A glutamate on a target helix, ringed by antibody side chains, is the most distinctive residue of this site. It belongs to a DUF982 domain-containing protein from an unclassified Chelativorans, and the binder is an antibody Fv. All structures and outcomes here are computed predictions, and none has been confirmed by experiment.

Target: MNEEQSVQSCFETPVRVAARPGKVREIASPQQAFDFLRTCPVQEGPIYESALEACFTATYDDTAVEDAWRGLKAFAKAHGFLA

Starting antibody: VH: EVQLQQSGPELVKPGASVKMSCKASGYFFFLSAMHWVKQKPGQGLEWIGYISRMLGKDKYNEKFKGKATLTSDKSSSTAYMELSSLTSEDSAVYYCARGSTMAYWGQGTLVTVSA VL: DIVMTQSPATLSVTPGDRVSLSCRASQSVDEYVHWYRQKSHESPRLLIKYADSLVSGIPSRFSGSGSGSDFTLSINSVEPEDVGVYYCQNQAQDPRTFGSGTKLEIK

Predicted complex (target, then binder):
């Protein structure tokens, strides 16, 4: 088995985020999204909660990957983090 | 495939309490938020609240605080809702639904409150 | 609470018609609107998530559009199995709220 294929599926289109001035990150997977959300300056509210849950779910359930991608984008947009 | 199996119908008297269950397939599925929704006969859908072990919290629609109590048991992958001080207004089908988009629904538990 | 207003309340159509169901939020919800269909004696079924994303397994005749406060679910050629009550739901703020529904029926 390919070791890279044993990890979670990646997003078709990475999400570019900048939670800190001048520090753009490219989030390409549910795991990266989960890590971003857990260290983000904003960690509250229903949009955050839904995004975090979707990203966590997508780390072990490929059917949730699109939900994770949309949740991350929507959270980043709502807080002005979308680059 | 995700499945939610709810407990059977309840016929209860006014003033009593009832506790219904929603058993989830798969351990990680249970860790996602479990939402509960009320539907009175011939009427629309009303969100009751959720319980989430991943978030370590529950939330209630203000209309259901004091009426509904949400709990869960990880060893059995089962979420529960208890309704207290039942009246005829509580007669409804109660659904559990999983996930941020509420993509997976149980079959519903019919509660009938009758003197 | 965000109020989700659906119109029309009832829509009677002939198979093959193109129909549009409206959902308006009382304040901006961006794209955090989901659409469900409930057939008689069944649980709701998710059709469209995040305003415009068709759920896997749902026929392509269904589509969704809108953002902000005005949303539309469209069926480009209604089939008899499409009868039921259609609900939109707000995910943008708790409490989650559903519209009152649009009943789709065949003439």
């Amino acid at each position: 088995m390919n070791e890279e294929q044993s990890v979670q599926s990646c997003f078709e289109t990475p999400v570019r985020v900048a939670a800190r001035p001048g520090k753009v990150r490219e989030i390409a997977s549910p795991q990266q999204a989960f890590d971003f959300l857990r260290t983000c300056p904003v960690q509250e509210g229903p949009i955050y909660e839904s995004a975090l849950e979707a990203c966590f779910t997508a780390t072990y359930d490929d059917t949730a990957v699109e939900d994770a991608w949309r949740g991350l984008k929507a959270f980043a947009k709502a807080h002005g983090f979308l680059a | 495939e995700v499945q939610l199996q709810q407990s059977g119908p309840e016929l209860v008297k006014p003033g009593a309490s009832v506790k219904m269950s929603c058993k989830a397939s798969g351990y990680f599925f249970f860790l996602s938020a479990m939402h509960w929704v009320k539907q009175k006969p011939g009427q629309g859908l009303e969100w009751i609240g959720y319980i989430s072990r991943m978030l370590g919290k529950d939330k209630y629609n203000e209309k259901f605080k004091g009426k509904a109590t949400l709990t869960s048991d990880k060893s059995s992958s089962t979420a529960y809702m208890e309704l207290s001080s039942l009246t005829s207004e509580d007669s409804a089908v109660y659904y559990c639904a999983r996930g941020s988009t509420m993509a997976y629904w149980g079959q519903g538990t019919l509660v009938t409150v009758s003197a | 609470d965000i109020v989700m207003t659906q119109s029309p309340a009832t829509l009677s159509v002939t198979p093959g018609d193109r129909v549009s169901l409206s959902c308006r939020a009382s304040q901006s919800v961006d794209e955090y609107v989901h659409w469900y269909r409930q057939k008689s004696h069944e649980s709701p079924r998710l059709l469209i998530k995040y305003a415009d994303s068709l759920v896997s397994g749902i026929p392509s005749r269904f589509s969704g559009s809108g953002s902000g406060s005005d949303f539309t679910l469209s069926i480009n050629s209604v089939e008899p199995e499409d009868v039921g009550v259609y609900y939109c739901q707000n995910q943008a703020q708790d409490p989650r709220t559903f519209g009152s529904g649009t009943k789709l029926e065949i003439k």

Numbering runs sequentially along each chain, without an antibody scheme. The glutamate, target E49, meets heavy-chain Y50, L55, K57 and K59, with the like-charged light-chain D94 nearby. The heavy chain also covers target E53, F56 and Y60, while the light chain reaches target P46, I47, D67, R70 and A74. Each variant is built from and compared with the incumbent, the best design so far.

The first variant combines heavy-chain L31D and R98S with light-chain Y50K, and the prediction is essentially unchanged. The aspartate keeps leucine's contact with target F56 and adds a hydrogen bond to target Y60. The lysine gives up tyrosine's packing on target R70, which also loses its salt bridge to light-chain D52. These effects may cancel, and the starting design stays.

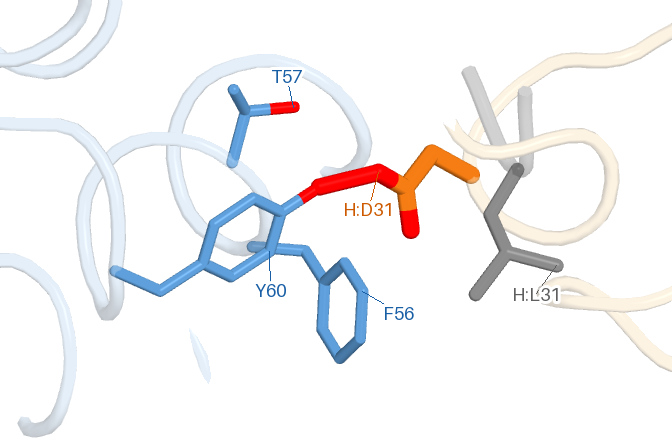
Heavy-chain L31D, with the old side chain gray, the new one orange, and target F56, T57 and Y60 blue. Each close-up shows one of several predicted models, with close polar atoms joined by dashes; the discussion ignores those that don't recur across predictions.

Light-chain Y50F and D94S bring a predicted loss. Phenylalanine only grazes target R70, and serine only grazes target P46. The looser packing may outweigh any relief from removing a negative charge near target E49.

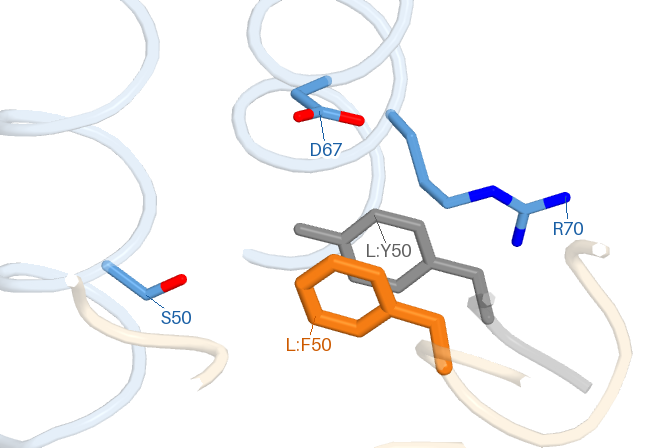
Light-chain Y50F beside target S50, D67 and R70.

Heavy-chain L55I with light-chain R96N makes no appreciable predicted difference. Isoleucine rests on target E49 as leucine does, and asparagine surrenders only a faint touch on target S50. Elsewhere, light-chain Q91 loses its hydrogen bond to that serine, while light-chain Y50 gains a backbone hydrogen bond to target R70.

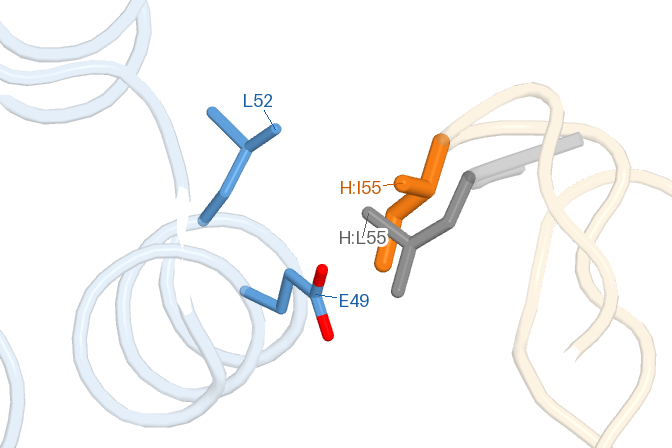
Heavy-chain L55I beside target E49 and L52.

Combining heavy-chain F29H and L55V with light-chain K49P produces a large predicted loss. The complex cannot be modelled reliably, so the new contacts are unknown. Proline cannot replace the lysine's salt bridge to target D67 and may distort the framework, although the other swaps could contribute.

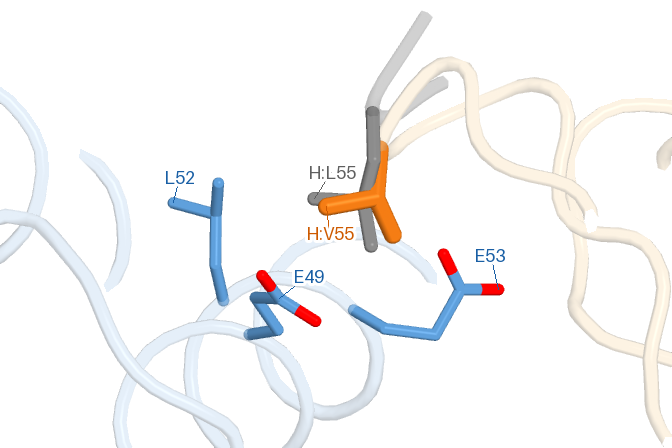
Heavy-chain L55V with target E49, L52 and E53.

Heavy-chain L31I, L55R and S100L also give a large predicted loss, with no dependable placement of the antibody. In the incumbent, heavy-chain S100 lies against target S50 and makes a backbone hydrogen bond to target E53. Leucine might crowd that spot, but its effect is not isolated.

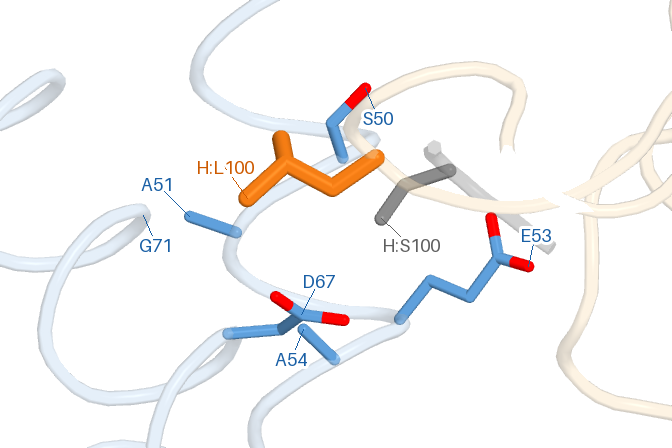
Heavy-chain S100L among target S50, E53, A54 and D67.

Light-chain D94S and R96I result in a predicted loss. Serine still packs on target P46, and isoleucine makes no lasting contact. Some contacts form elsewhere, but heavy-chain K59 loses its salt bridge to target E49, and the backbone hydrogen bond of heavy-chain S100 shifts from target E53 to S50. Both variants containing D94S fall behind, which casts suspicion on that swap.

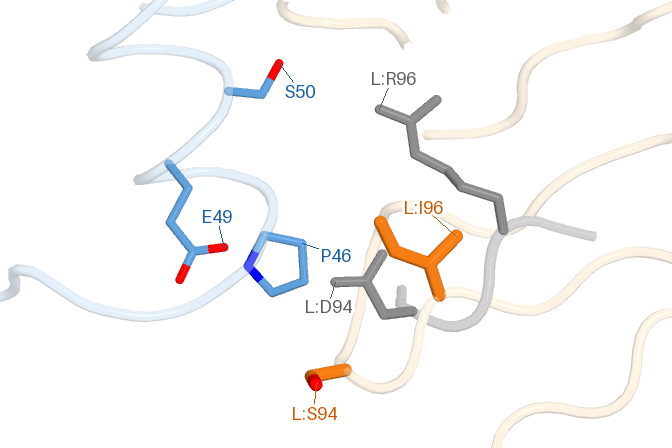
Light-chain D94S and R96I near target P46, E49 and S50.

Heavy-chain L31A and T101I yield a predicted gain. Alanine retains the contact with target F56, while isoleucine merely brushes target S50. Around them, heavy-chain F28 now reaches target F56, heavy-chain Y50 packs on target E49, and heavy-chain S100 adds a hydrogen bond to target E53. The pair may let the loops settle closer, and both swaps enter the incumbent.

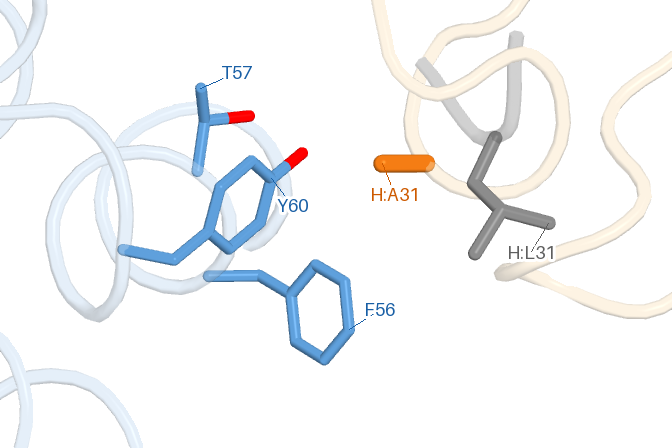
Heavy-chain L31A beside target F56, T57 and Y60.

With heavy-chain S32G, A33G and L55I, the outcome is a predicted loss. The swapped positions keep their contacts, but heavy-chain K57 loses its salt bridge to target E49, and light-chain Y50 its backbone hydrogen bond to target R70. Adjacent glycines may make their loop too flexible.

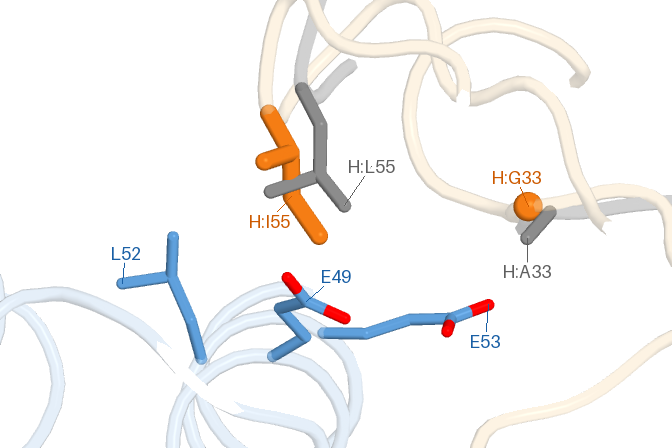
Heavy-chain L55I and A33G near target E49, L52 and E53.

Heavy-chain A33I and S100K, together with light-chain Y50W, cause a large predicted loss. No trustworthy arrangement of the complex emerges. The original heavy-chain residues both hydrogen-bond to target E53, and the tyrosine engages target S50 and R70. Every replacement is larger, so crowding is a plausible cause.

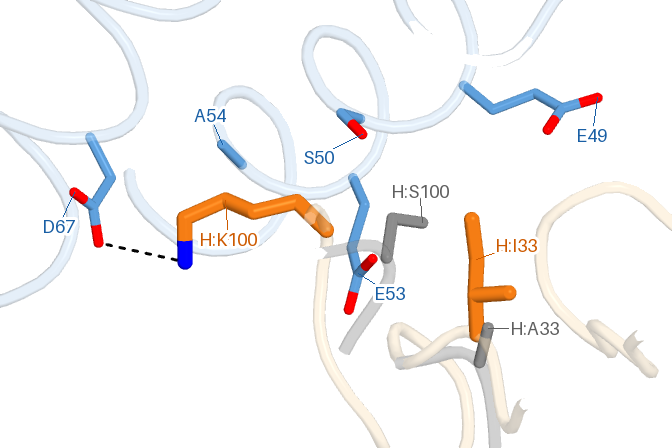
Heavy-chain S100K and A33I with target E49, S50 and E53.

Pairing heavy-chain F28R with light-chain Y32H gives a predicted gain, and both are carried forward. Arginine stays against target Y60 but leaves target F56. Histidine keeps the packing on target I47 and A74, without tyrosine's reach to target A78 or its hydrogen bond to the A74 backbone. These contacts do not explain the improvement.

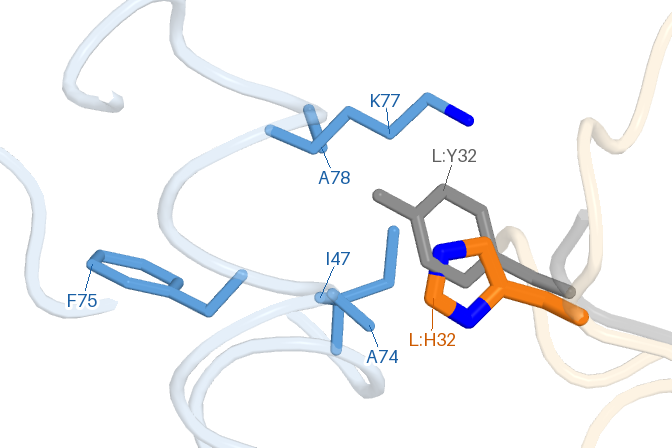
Light-chain Y32H beside target I47, A74 and A78.

Heavy-chain S32Y and light-chain D94Y leave the prediction about level. The heavy-chain tyrosine lies along target E53 and T57, hydrogen-bonding to the latter. The light-chain tyrosine replaces a like-charge approach to target E49 with a hydrogen bond. Possibly offsetting this, heavy-chain S100 loses a hydrogen bond to target E53, and light-chain R96 a salt bridge to target E49. The incumbent stands.

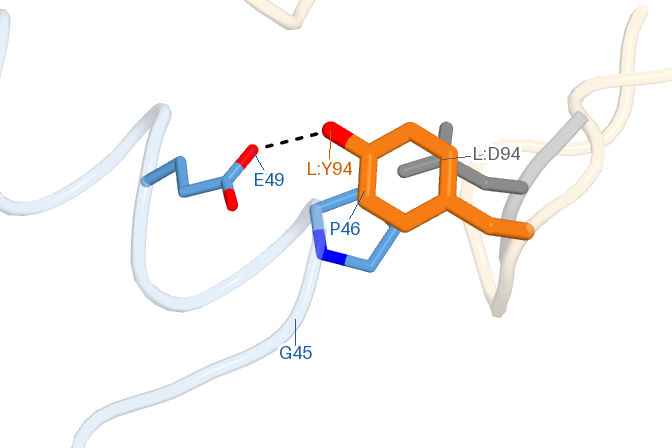
Light-chain D94Y beside target G45, P46 and E49.

Heavy-chain S32V with light-chain Q91R and R96L is predicted to be neutral. Valine packs against target E53, but arginine forfeits glutamine's hydrogen bond to target S50. Leucine keeps the contact with target P46 and drops the salt bridge to target E49, which heavy-chain K59 picks up, perhaps in compensation.

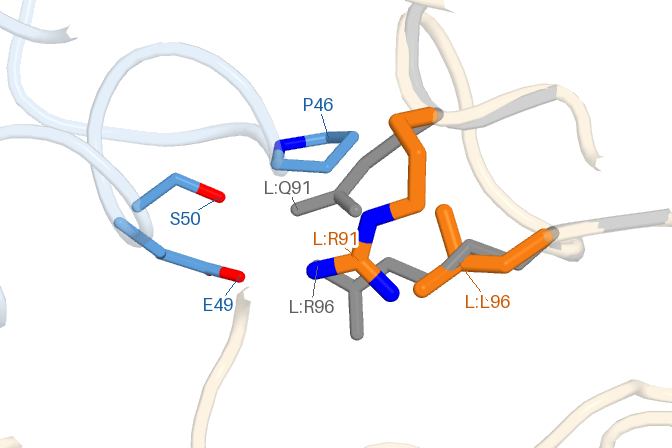
Light-chain Q91R and R96L near target P46, E49 and S50.

From heavy-chain S32Y and M54L with light-chain R96L comes a predicted gain. Tyrosine spans target E53 and T57, where serine hardly reaches, and heavy-chain L54 preserves methionine's packing on target L52, E53 and F56. Heavy-chain K59 again takes over the salt bridge to target E49, and light-chain Q91 gains a hydrogen bond to the backbone of target P46, though heavy-chain S100 loses its hold. Only M54L has not already appeared in a neutral variant, but the combination is also new, so no single swap earns the credit. All three join the incumbent.

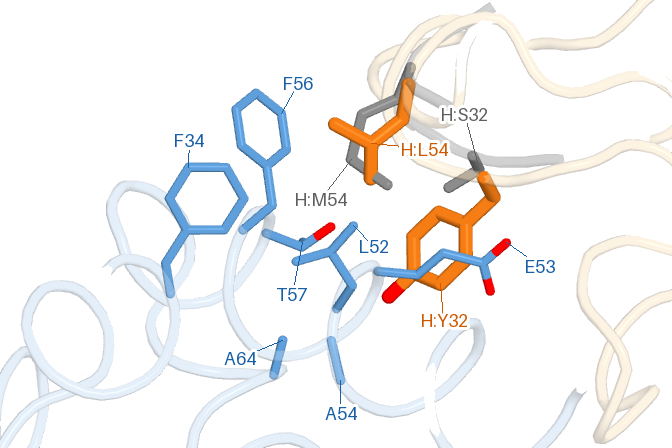
Heavy-chain M54L and S32Y among target L52, E53, F56 and T57.

Light-chain H32N and S53K produce no clear predicted change. Asparagine holds target I47 but releases target A74. Lysine forms a salt bridge with target E66, yet places positive charge beside target R70, where serine makes a hydrogen bond. Attraction and repulsion may balance.

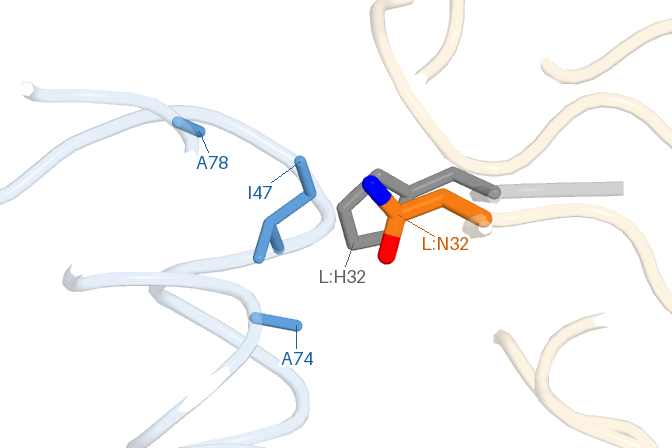
Light-chain H32N beside target I47, A74 and A78.

Light-chain E31L and Y50A roughly tie with the incumbent in the prediction. The glutamate's salt bridge to target K77 disappears, as does the tyrosine's packing on target R70 and A74. Light-chain D30 pairs with target K77 instead, suggesting that neighbouring acids can cover for each other.

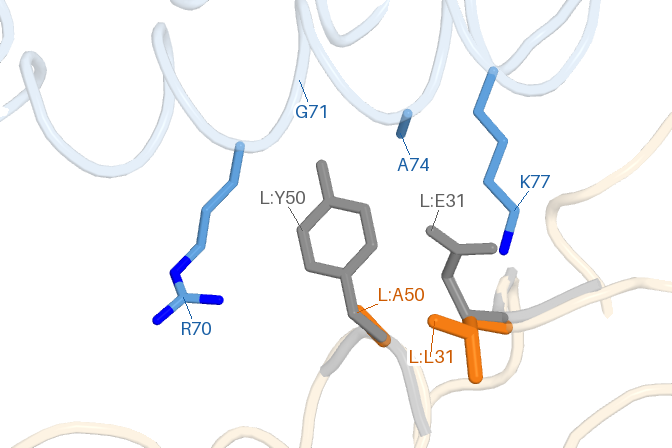
Light-chain Y50A and E31L near target R70, A74 and K77.

Heavy-chain A31K with light-chain D30S leads to a predicted loss. The serine gives up only a marginal contact, and the lysine still lies on target F56. However, heavy-chain R28, F30 and L54 lose their packing on target Y60, F56 and L52, respectively, even as heavy-chain S100 recovers its contacts. The long, charged lysine may displace its neighbours.

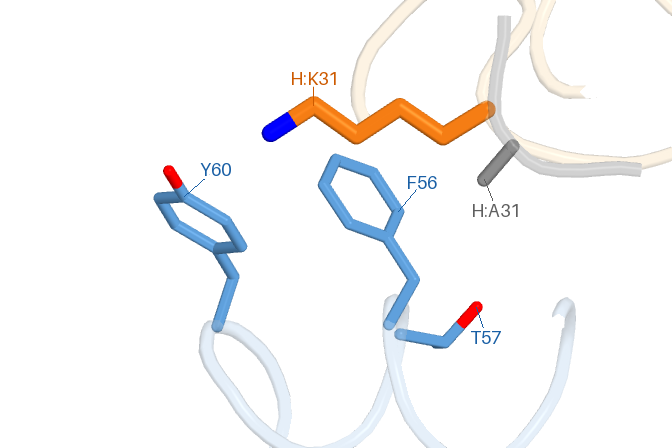
Heavy-chain A31K beside target F56, T57 and Y60.

Heavy-chain Y50D and light-chain E31D have little net predicted effect. The heavy-chain aspartate replaces packing and a hydrogen bond with a like charge near target E49, and heavy-chain K57 loses its salt bridge there. The light-chain acid switches partners from target K77 to R70. Light-chain D94 no longer sits close to target E49, and heavy-chain L55 gains packing on target Y48 and L52, which may offset the costs.

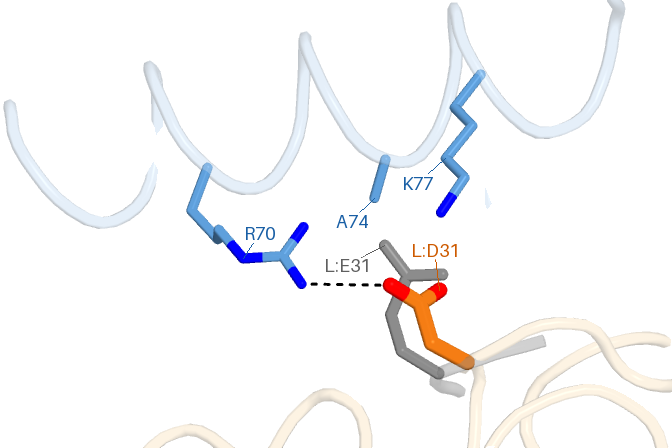
Light-chain E31D near target R70, A74 and K77.

The best design overall carries heavy-chain F28R, L31A, S32Y, M54L and T101I with light-chain Y32H and R96L. It shows a large predicted gain over the start, and its interface is modelled with confidence.

Final antibody: VH: EVQLQQSGPELVKPGASVKMSCKASGYRFFAYAMHWVKQKPGQGLEWIGYISRLLGKDKYNEKFKGKATLTSDKSSSTAYMELSSLTSEDSAVYYCARGSIMAYWGQGTLVTVSA VL: DIVMTQSPATLSVTPGDRVSLSCRASQSVDEHVHWYRQKSHESPRLLIKYADSLVSGIPSRFSGSGSGSDFTLSINSVEPEDVGVYYCQNQAQDPLTFGSGTKLEIK

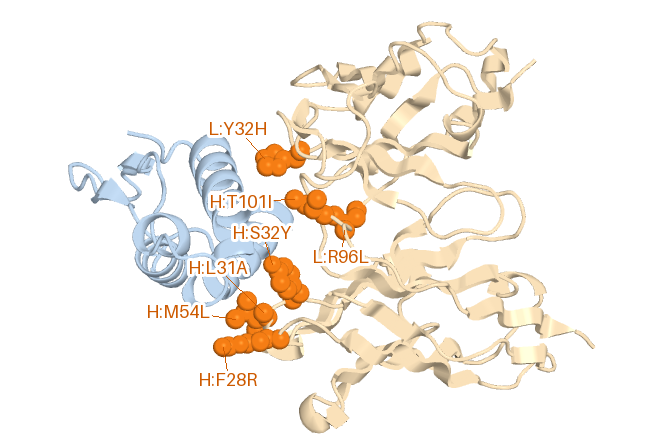
The final complex, with the target pale blue, the antibody pale orange and side chains that differ from the start as orange spheres.

Against this target, the predictions favor close heavy-chain packing over target L52, E53, F56, T57 and Y60. The preferred heavy-chain combination has a long arginine at 28, a small alanine at 31, an aromatic tyrosine at 32 and a hydrophobic leucine at 54, with the backbone of A33 hydrogen-bonding to target E53. Positive side chains at heavy-chain 57 and 59 complement target E49. On the light chain, H32 covers target I47 and A74, polar Q91 bonds to target S50, and L96 rests on target P46. Contacts around target R70 and K77 appear more exchangeable.

The predictions disfavor variants with bulk at heavy-chain 33 or 100, paired glycines at heavy-chain 32 and 33, lysine at heavy-chain 31, proline at light-chain 49 or serine at light-chain 94. Each warning rests on combined swaps. Added contacts alone do not ensure a predicted gain, so a side chain is best judged together with what its neighbours gain or lose.